Target, the IDEAL domain-containing protein from Peribacillus: MSKKNSYTDLMKKTVMDRQKHNMNYMQNLFIDMLLNEVLLSHSLEKINVRIDHALDTKDEALFQQLSSEKAKLTKRLGT

Starting antibody Fv, numbered sequentially along each chain: VH: EVQLVESGGGLVQPKGSLKLSCAASGFTLSYHTMNWVRQAPGKGLEWVARIMSKSYGGVTYYADSVKDRFTISRDDSQSMLYLQMNNLKTEDTAMYYCVRDLSNYWGQGTSVTVSS VL: DIQMTQSPASLSASVGETVTITCRASGNSISLLAWFQQKQGKSPQLLVYNTDILLDGVPSRFSGSGSGTQYSLKINSLQPEDFGSYYCQHIQLNSSTFGGGTKLEIK

Computed backbone of the complex, before any changes:
């Protein structure tokens, strides 16, 4: 194997490998963001159902607890 | 409650322009990646464009079929998503949907007809 | 871009039957695979994401499976409300591709 004739090829491969690694990282980050969004949105929908039930049964303590949990989940959707 | 309401559709001639709007409510738009998806009459779904959330730099991506003709943008302070459509073609005739994140929330759509 | 080949394009079945819809990706990449149902005149609704995770509220008669380039949506014991169109979606950072769709009609 001739290493001198391969120097330009090695530099091109190194740049391409770095670009591929960065794209893979960004794609994994995007996927994690999307999965986390679905999970948190589902939790928020469940809490809203429970809040509606607490209002229907006039359970003030549960309503306040769930309203606090909802505020925390809403804030997490922003991260 | 999350709501996405599209508007701005209509009839336009080929090579014309049209700007679609999507009003978002019930969530903080700046935290979310947004998409436009279209469906030609009697046809399947086609992804059109994506704009990343503010924390991911608002980077935009486009389907090849619309690249350089369409521009996705957002105004997070007014909770609005936009699609500027230029140099329209008859094949752009479709229902256009505003879609959040993993396509887990869809608007009702706005109709665009490109016809001479 | 990844191409998605969805089959069959249309399918007739009776209530109580079990059906399977498939999607094949043209290449293997870091992505998400999702399944959607669309009723006539309505917006699509997410059923399954990340290949096999049902969205809460979706009946357990729906199931997703697959790996690599081959994916399936199975509907056990069809109900009247299951008839409509189904789409897979292959989601990447810089692009997204839907399958061509499957129209599921009552026999």
């Amino acid at each position: 194997m001739s290493k001198k004739n391969s120097y330009t090829d090695l530099m091109k491969k190194t740049v391409m490998d770095r670009q591929k690694h960065n794209m893979n990282y960004m794609q994994n980050l995007f996927i994690d963001m999307l999965l986390n969004e679905v999970l948190l949105s589902h939790s928020l929908e469940k809490i809203n159902v429970r809040i509606d039930h607490a209002l229907d049964t006039k359970d003030e303590a549960l309503f306040q607890q769930l309203s606090s949990e909802k505020a925390k989940l809403t804030k997490r959707l922003g991260t | 409650e999350v709501q996405l309401v599209e508007s701005g559709g209509g009839l336009v001639q080929p090579k014309g322009s049209l700007k679609l709007s999507c009003a978002a409510s019930g969530f903080t738009l700046s935290y979310h990646t947004m998409n436009w998806v279209r469906q030609a009459p009697g046809k399947g779904l086609e992804w059109v464009a994506r704009i990343m959330s503010k924390s991911y730099g608002g980077v935009t991506y486009y389907a090849d079929s619309v690249k350089d003709r369409f521009t996705i943008s957002r105004d997070d302070s007014q909770s609005m998503l936009y699609l500027q459509m230029n140099n329209l073609k008859t094949e752009d005739t479709a229902m256009y949907y505003c879609v959040r994140d993993l396509s887990n929330y869809w608007g009702q759509g706005t109709s665009v007809t490109v016809s001479s | 871009d990844i191409q998605m080949t969805q089959s069959p394009a249309s399918l007739s079945a009776s209530v109580g039957e079990t059906v399977t819809i498939t999607c094949r990706a043209s290449g293997n990449s870091i992505s998400l695979l999702a399944w959607f149902q669309q009723k006539q005149g309505k917006s699509p609704q997410l059923l399954v994401y990340n290949t096999d995770i049902l969205l809460d509220g979706v009946p357990s008669r729906f199931s997703g499976s697959g790996s690599g380039t081959q994916y399936s949506l199975k509907i056990n014991s069809l109900q009247p409300e299951d008839f409509g169109s189904y789409y897979c979606q292959h989601i990447q950072l810089n692009s997204s591709t839907f399958g061509g769709g499957t129209k599921l009609e009552i026999k």

All structures and outcomes here come from computational prediction rather than measurement, so real binding may differ.

## Mutant 1

Q: Heavy-chain R100K would impair recognition of the target. True?

A: True, as predicted. In CDR-H3, Arg100 hydrogen-bonds to target Ser41, whereas the Lys mutant cannot be placed reliably on the target. Positive charge alone seems insufficient, and the starting design remains the incumbent.

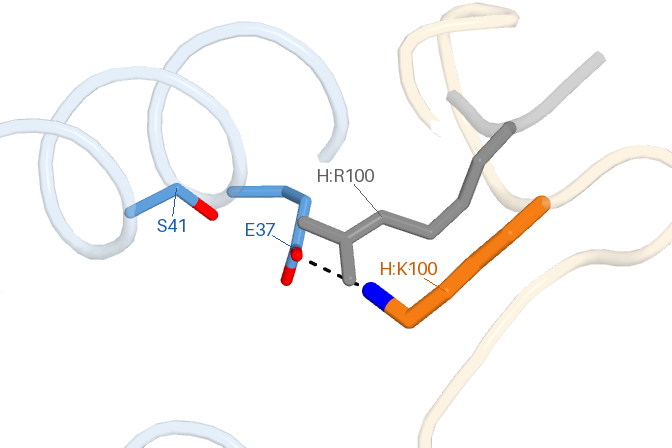
Heavy-chain R100K with target Glu37 and Ser41, showing the old side chain in gray, the new in orange and target residues in blue. Each close-up shows one of several predicted models, with close polar atoms joined by dashes; only those that persist from model to model count as bonds in the text.

## Mutant 2

Q: Does heavy-chain S53K gain or lose affinity?

A: It gains a great deal of predicted affinity. Ser53 in CDR-H2 has no lasting contact, but Lys rests against target Met33 and hydrogen-bonds to the backbone of Leu77. Its length and amine probably suit this helix end.

Heavy-chain His32 also meets target Leu77, and heavy-chain Ser55 bonds to the target's Thr79 backbone, although light-chain Asp56 loses its salt bridge to target Lys46. This mutant becomes the incumbent.

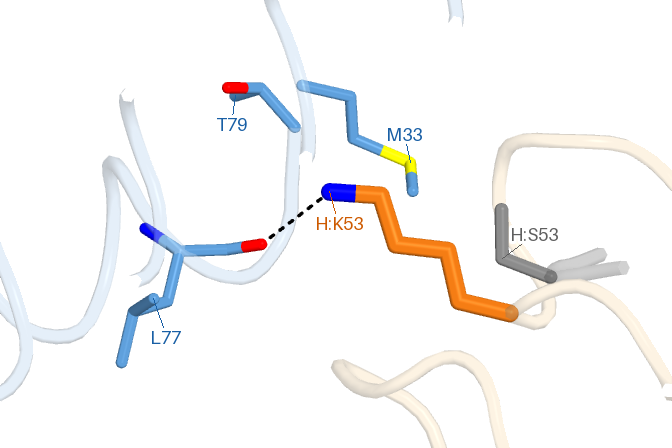
Heavy-chain S53K with target Met33, Leu77 and Thr79.

## Mutant 3

Q: Which direction does binding move with heavy-chain S55D?

A: Downward, in the model. Ser55 in CDR-H2 lies against target Thr79 and hydrogen-bonds to its backbone, while Asp only grazes Gly78. Heavy-chain Lys53 also loses its bond to target Leu77. A carboxylate likely cannot replace the hydroxyl as a hydrogen-bond donor, and Ser stays.

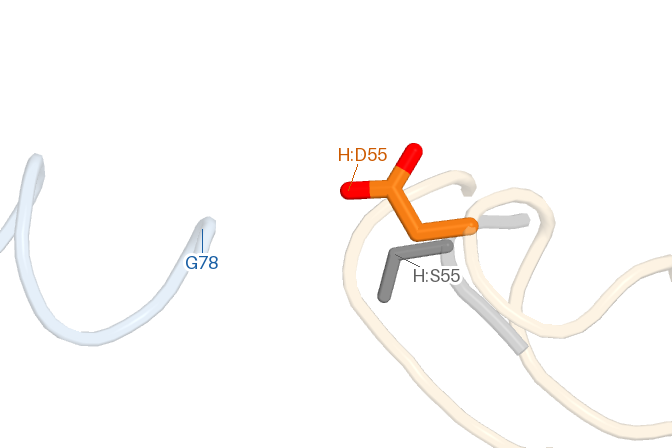
Heavy-chain S55D with target Gly78, the old binder overlaid on the new pose.

## Mutant 4

Q: Does binding get worse or better with light-chain L32Y?

A: Worse, the prediction suggests. Leu32 in CDR-L1 nestles against target Ile31, Leu34 and Leu35, and Tyr gives up Leu34. Light-chain Ile91 gains contacts with target Gln27 and Ile31, but light-chain Ile30 leaves target Asn24 and Gln27. The bulkier ring may shift the fit along this hydrophobic face, so Leu is kept.

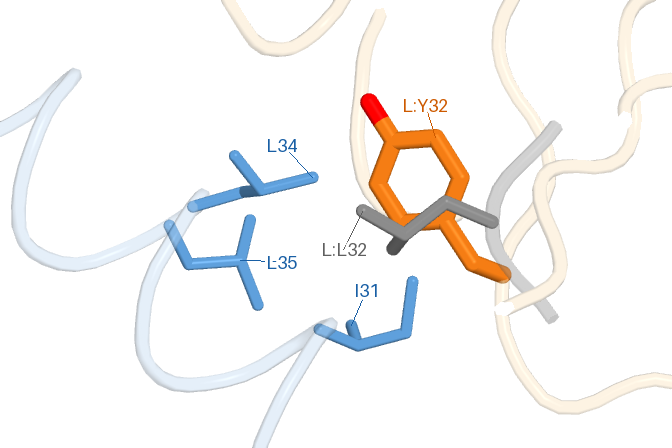
Light-chain L32Y with target Ile31, Leu34 and Leu35.

## Mutant 5

Q: Predict the effect of heavy-chain K53L on complex formation.

A: Complex formation is predicted to be disfavoured. Leu preserves the contact with target Met33 but cannot hydrogen-bond to Leu77, and heavy-chain His32 and Ser55 lose their hold on the target's tail. Since both Ser and Leu trail Lys, reach and a polar tip probably matter together. Lys remains.

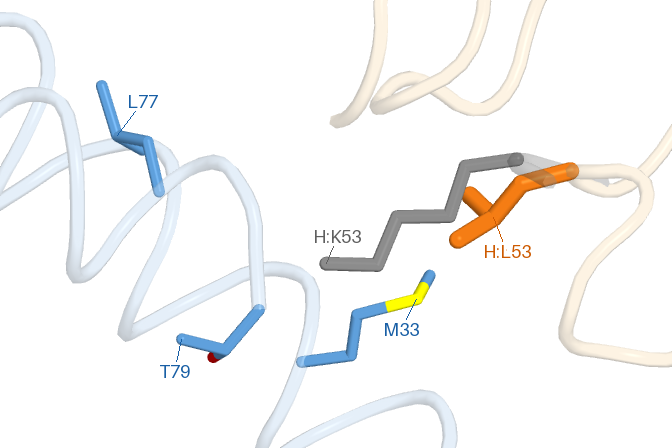
Heavy-chain K53L with target Met33, Leu77 and Thr79.

## Mutant 6

Q: Light-chain S31Q would impair recognition of the target. True?

A: True, according to the model. Ser31 in CDR-L1 only brushes target Ile31, and Gln only brushes Asn28. However, neighbouring light-chain Ile30 comes away from target Asn24, Gln27 and Asn28. The longer side chain may disturb the loop's seating, and the incumbent stands.

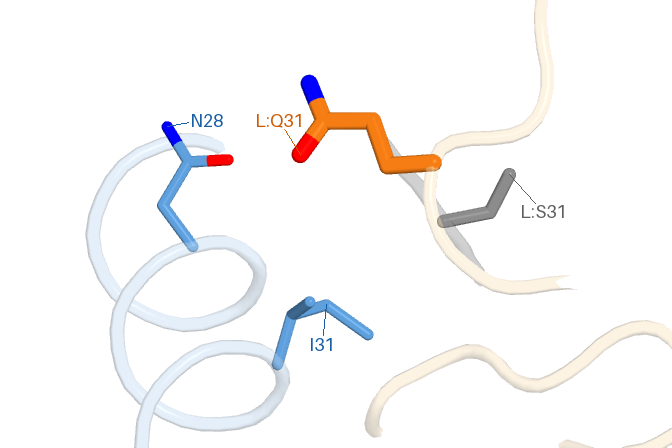
Light-chain S31Q with target Asn28 and Ile31.

## Mutant 7

Q: Does light-chain S31G gain or lose affinity?

A: Neither; predicted affinity is about the same. Gly, like Ser, makes only glancing contact with target Ile31. Taken with the Gln result, this suggests that small size matters more than the hydroxyl. Ser is retained.

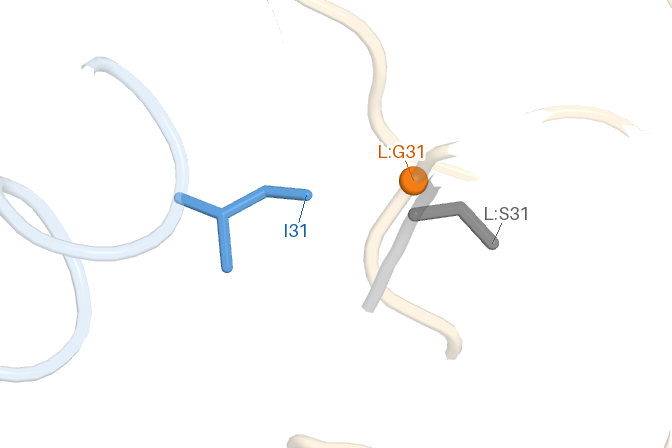
Light-chain S31G with target Ile31.

## Mutant 8

Q: Which direction does binding move with heavy-chain Y31R?

A: Sharply downward, as computed. Tyr31 in CDR-H1 covers target Leu77 and Gly78. Arg keeps Gly78 and hydrogen-bonds to its backbone, but abandons Leu77, as do heavy-chain His32 and Lys53. The new bond seems a poor trade for the ring's packing, and Tyr stays.

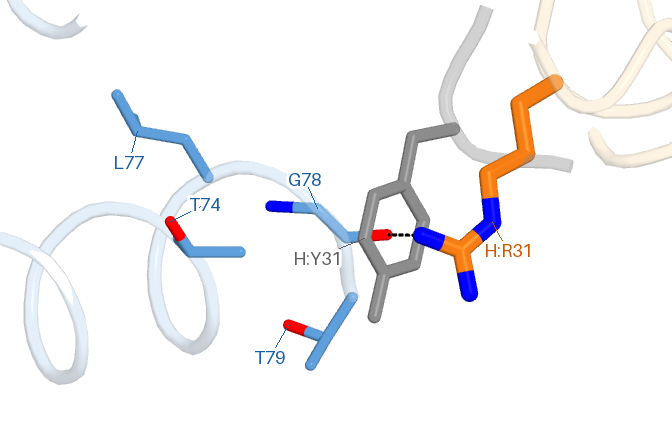
Heavy-chain Y31R with target Thr74, Leu77, Gly78 and Thr79.

## Mutant 9

Q: Does binding get worse or better with heavy-chain R100N?

A: It is expected to get worse. In the incumbent, Arg100 forms a salt bridge with target Glu37 and a hydrogen bond with Ser41. Asn makes no stable contact, although heavy-chain Lys53 now pairs with target Glu37. With Lys also falling short at position 100, Arg's long reach and guanidinium group appear important. Arg is kept.

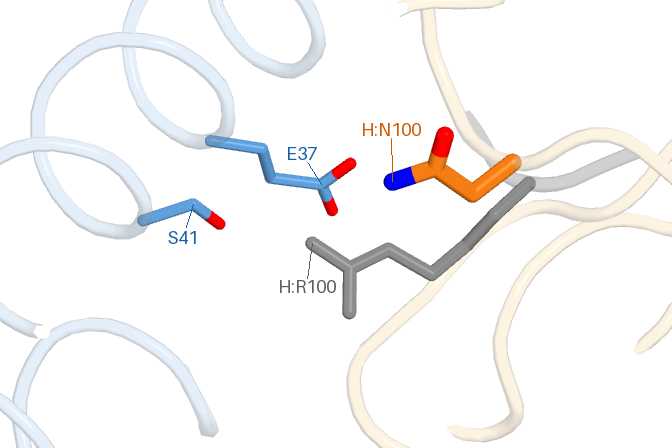
Heavy-chain R100N with target Glu37 and Ser41.

## Mutant 10

Q: Predict the effect of light-chain Y49K on complex formation.

A: It is predicted to be essentially unaffected. Framework Tyr49 leans on target Leu35 and Val38, while Lys finds no consistent partner. Around target Glu37, heavy-chain Arg100 loses its salt bridge, but heavy-chain His32 gains a hydrogen bond and heavy-chain Asp101 no longer sits close to that like charge. These shifts may offset one another. The incumbent keeps Tyr.

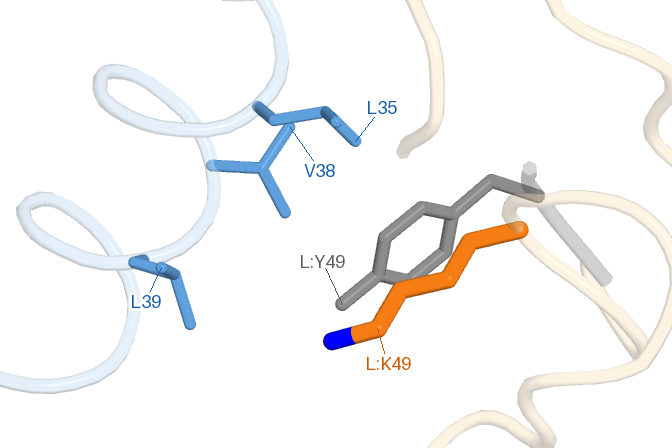
Light-chain Y49K with target Leu35, Val38 and Leu39.

## Mutant 11

Q: Light-chain L93P would impair recognition of the target. True?

A: True, and the predicted damage is severe. Leu93 in CDR-L3 sits against target Met26, Gln27 and Phe30, but with Pro the model finds no dependable binding arrangement. Pro probably removes hydrophobic reach and may also distort the loop. Leu remains.

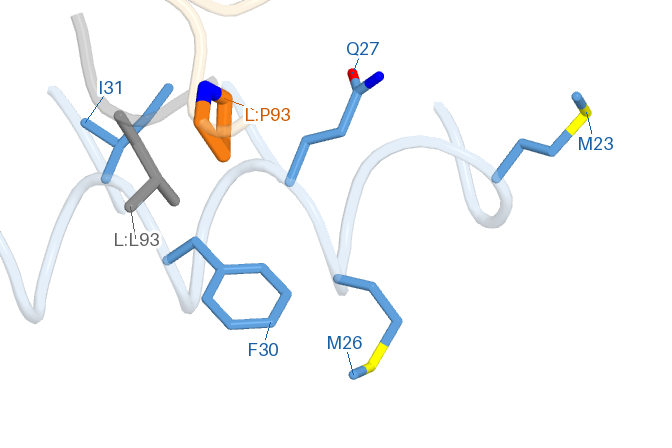
Light-chain L93P with target Met23, Met26, Gln27, Phe30 and Ile31.

## Mutant 12

Q: Does light-chain D56R gain or lose affinity?

A: Neither; modelled affinity hardly changes. Asp56 in CDR-L2 touches target His42. Arg keeps that contact, adds a hydrogen bond to it and forms a salt bridge with target Glu45. The extra contacts do not explain the flat result, though exposed charge pairs often contribute little. Asp is retained.

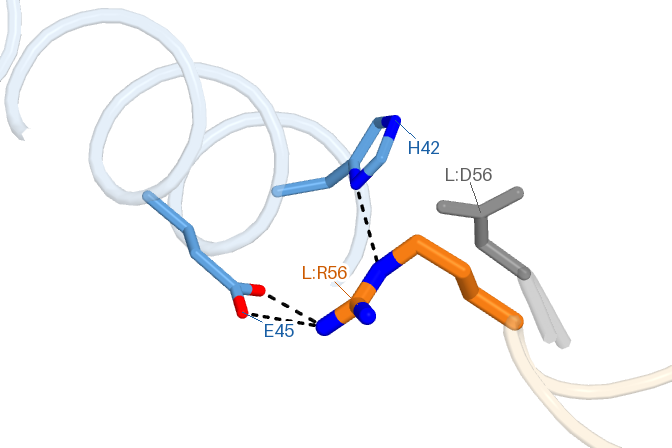
Light-chain D56R with target His42 and Glu45.

## Mutant 13

Q: Which direction does binding move with heavy-chain Y31I?

A: Downward, by prediction. Like Tyr, Ile contacts target Leu77 and Gly78, but heavy-chain His32 loses target Leu77 and heavy-chain Ser55 loses its bond to target Thr79. Ile and Arg both fall short, suggesting that a broad aromatic ring helps seat the target's tail. Tyr stays.

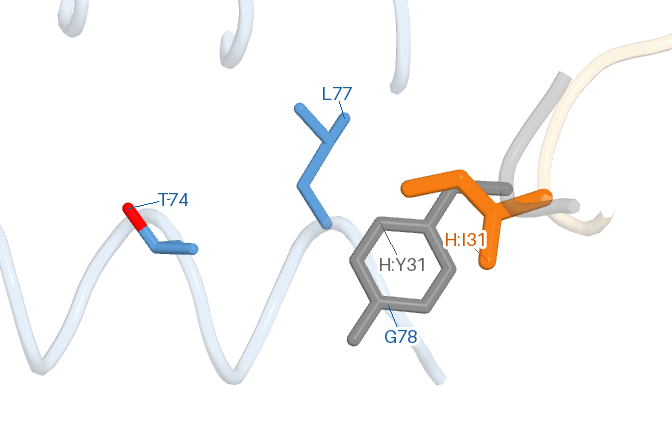
Heavy-chain Y31I with target Thr74, Leu77 and Gly78.

## Mutant 14

Q: Does binding get worse or better with heavy-chain D101V?

A: Better, the model indicates. Asp101 in CDR-H3 presses against target Glu37, placing like charges together, whereas Val packs against target Leu34. Glu37 now hydrogen-bonds with heavy-chain Thr33 and touches heavy-chain Lys53.

Replacing repulsion with a hydrophobic fit probably outweighs the contacts lost between heavy-chain His32 and target Leu77, and between heavy-chain Met52 and Lys53 and target Met33. This mutant becomes the incumbent.

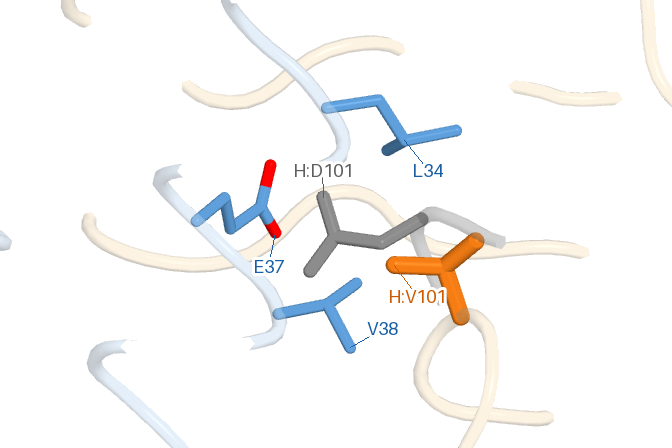
Heavy-chain D101V with target Leu34, Glu37 and Val38.

## Mutant 15

Q: Predict the effect of heavy-chain V101Q on complex formation.

A: Complex formation is predicted to be disfavoured. Gln still reaches target Leu34, and the heavy-chain contacts given up with Val return. However, hydrogen bonds disappear between heavy-chain Thr33 and target Glu37, and between heavy-chain Tyr56 and the target's Met33 backbone. Gln is also uncharged, so Val's advantage likely comes from being compact and nonpolar. Val is kept.

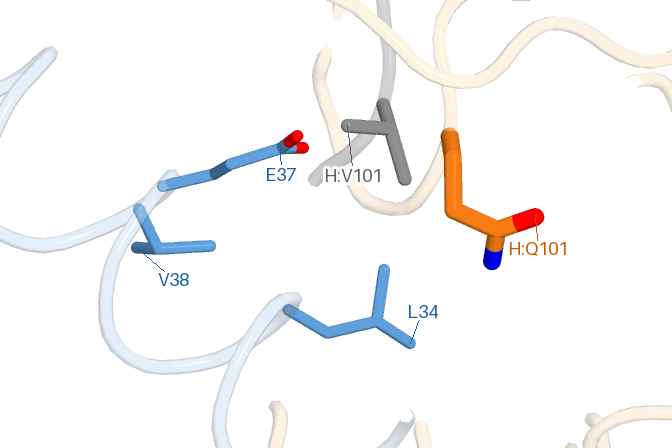
Heavy-chain V101Q with target Leu34, Glu37 and Val38.

## The overall best

The best design carries heavy-chain S53K+D101V. It is predicted to bind far better than the start, with moderate confidence in the interface.

Final sequence: VH: EVQLVESGGGLVQPKGSLKLSCAASGFTLSYHTMNWVRQAPGKGLEWVARIMKKSYGGVTYYADSVKDRFTISRDDSQSMLYLQMNNLKTEDTAMYYCVRVLSNYWGQGTSVTVSS VL: DIQMTQSPASLSASVGETVTITCRASGNSISLLAWFQQKQGKSPQLLVYNTDILLDGVPSRFSGSGSGTQYSLKINSLQPEDFGSYYCQHIQLNSSTFGGGTKLEIK

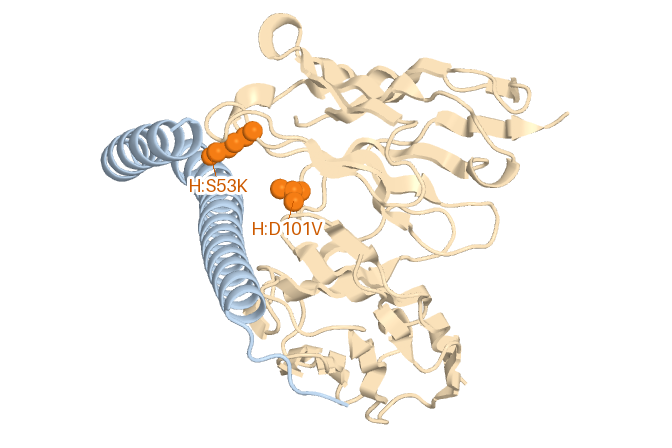
The final complex, with the target pale blue, the binder pale orange and side chains that differ from the start as orange spheres.

## What the target wants

The predictions favour nonpolar side chains along the target's helical face: light-chain Leu93 against Met26 and Phe30, light-chain Leu32 against Ile31, Leu34 and Leu35, and compact heavy-chain Val101 against Leu34.

At the target's tail, they favour aromatic heavy-chain Tyr31 over Leu77 and Gly78, with long heavy-chain Lys53 and small heavy-chain Ser55 hydrogen-bonding to the backbone. Heavy-chain position 100 prefers Arg, which pairs with target Glu45 in the final model. Light-chain positions 49 and 56 appear more tolerant.

The predictions argue against acidic residues at heavy-chain 55 and 101, polar Gln at heavy-chain 101, added bulk at light-chain 31 and 32, and Pro at light-chain 93.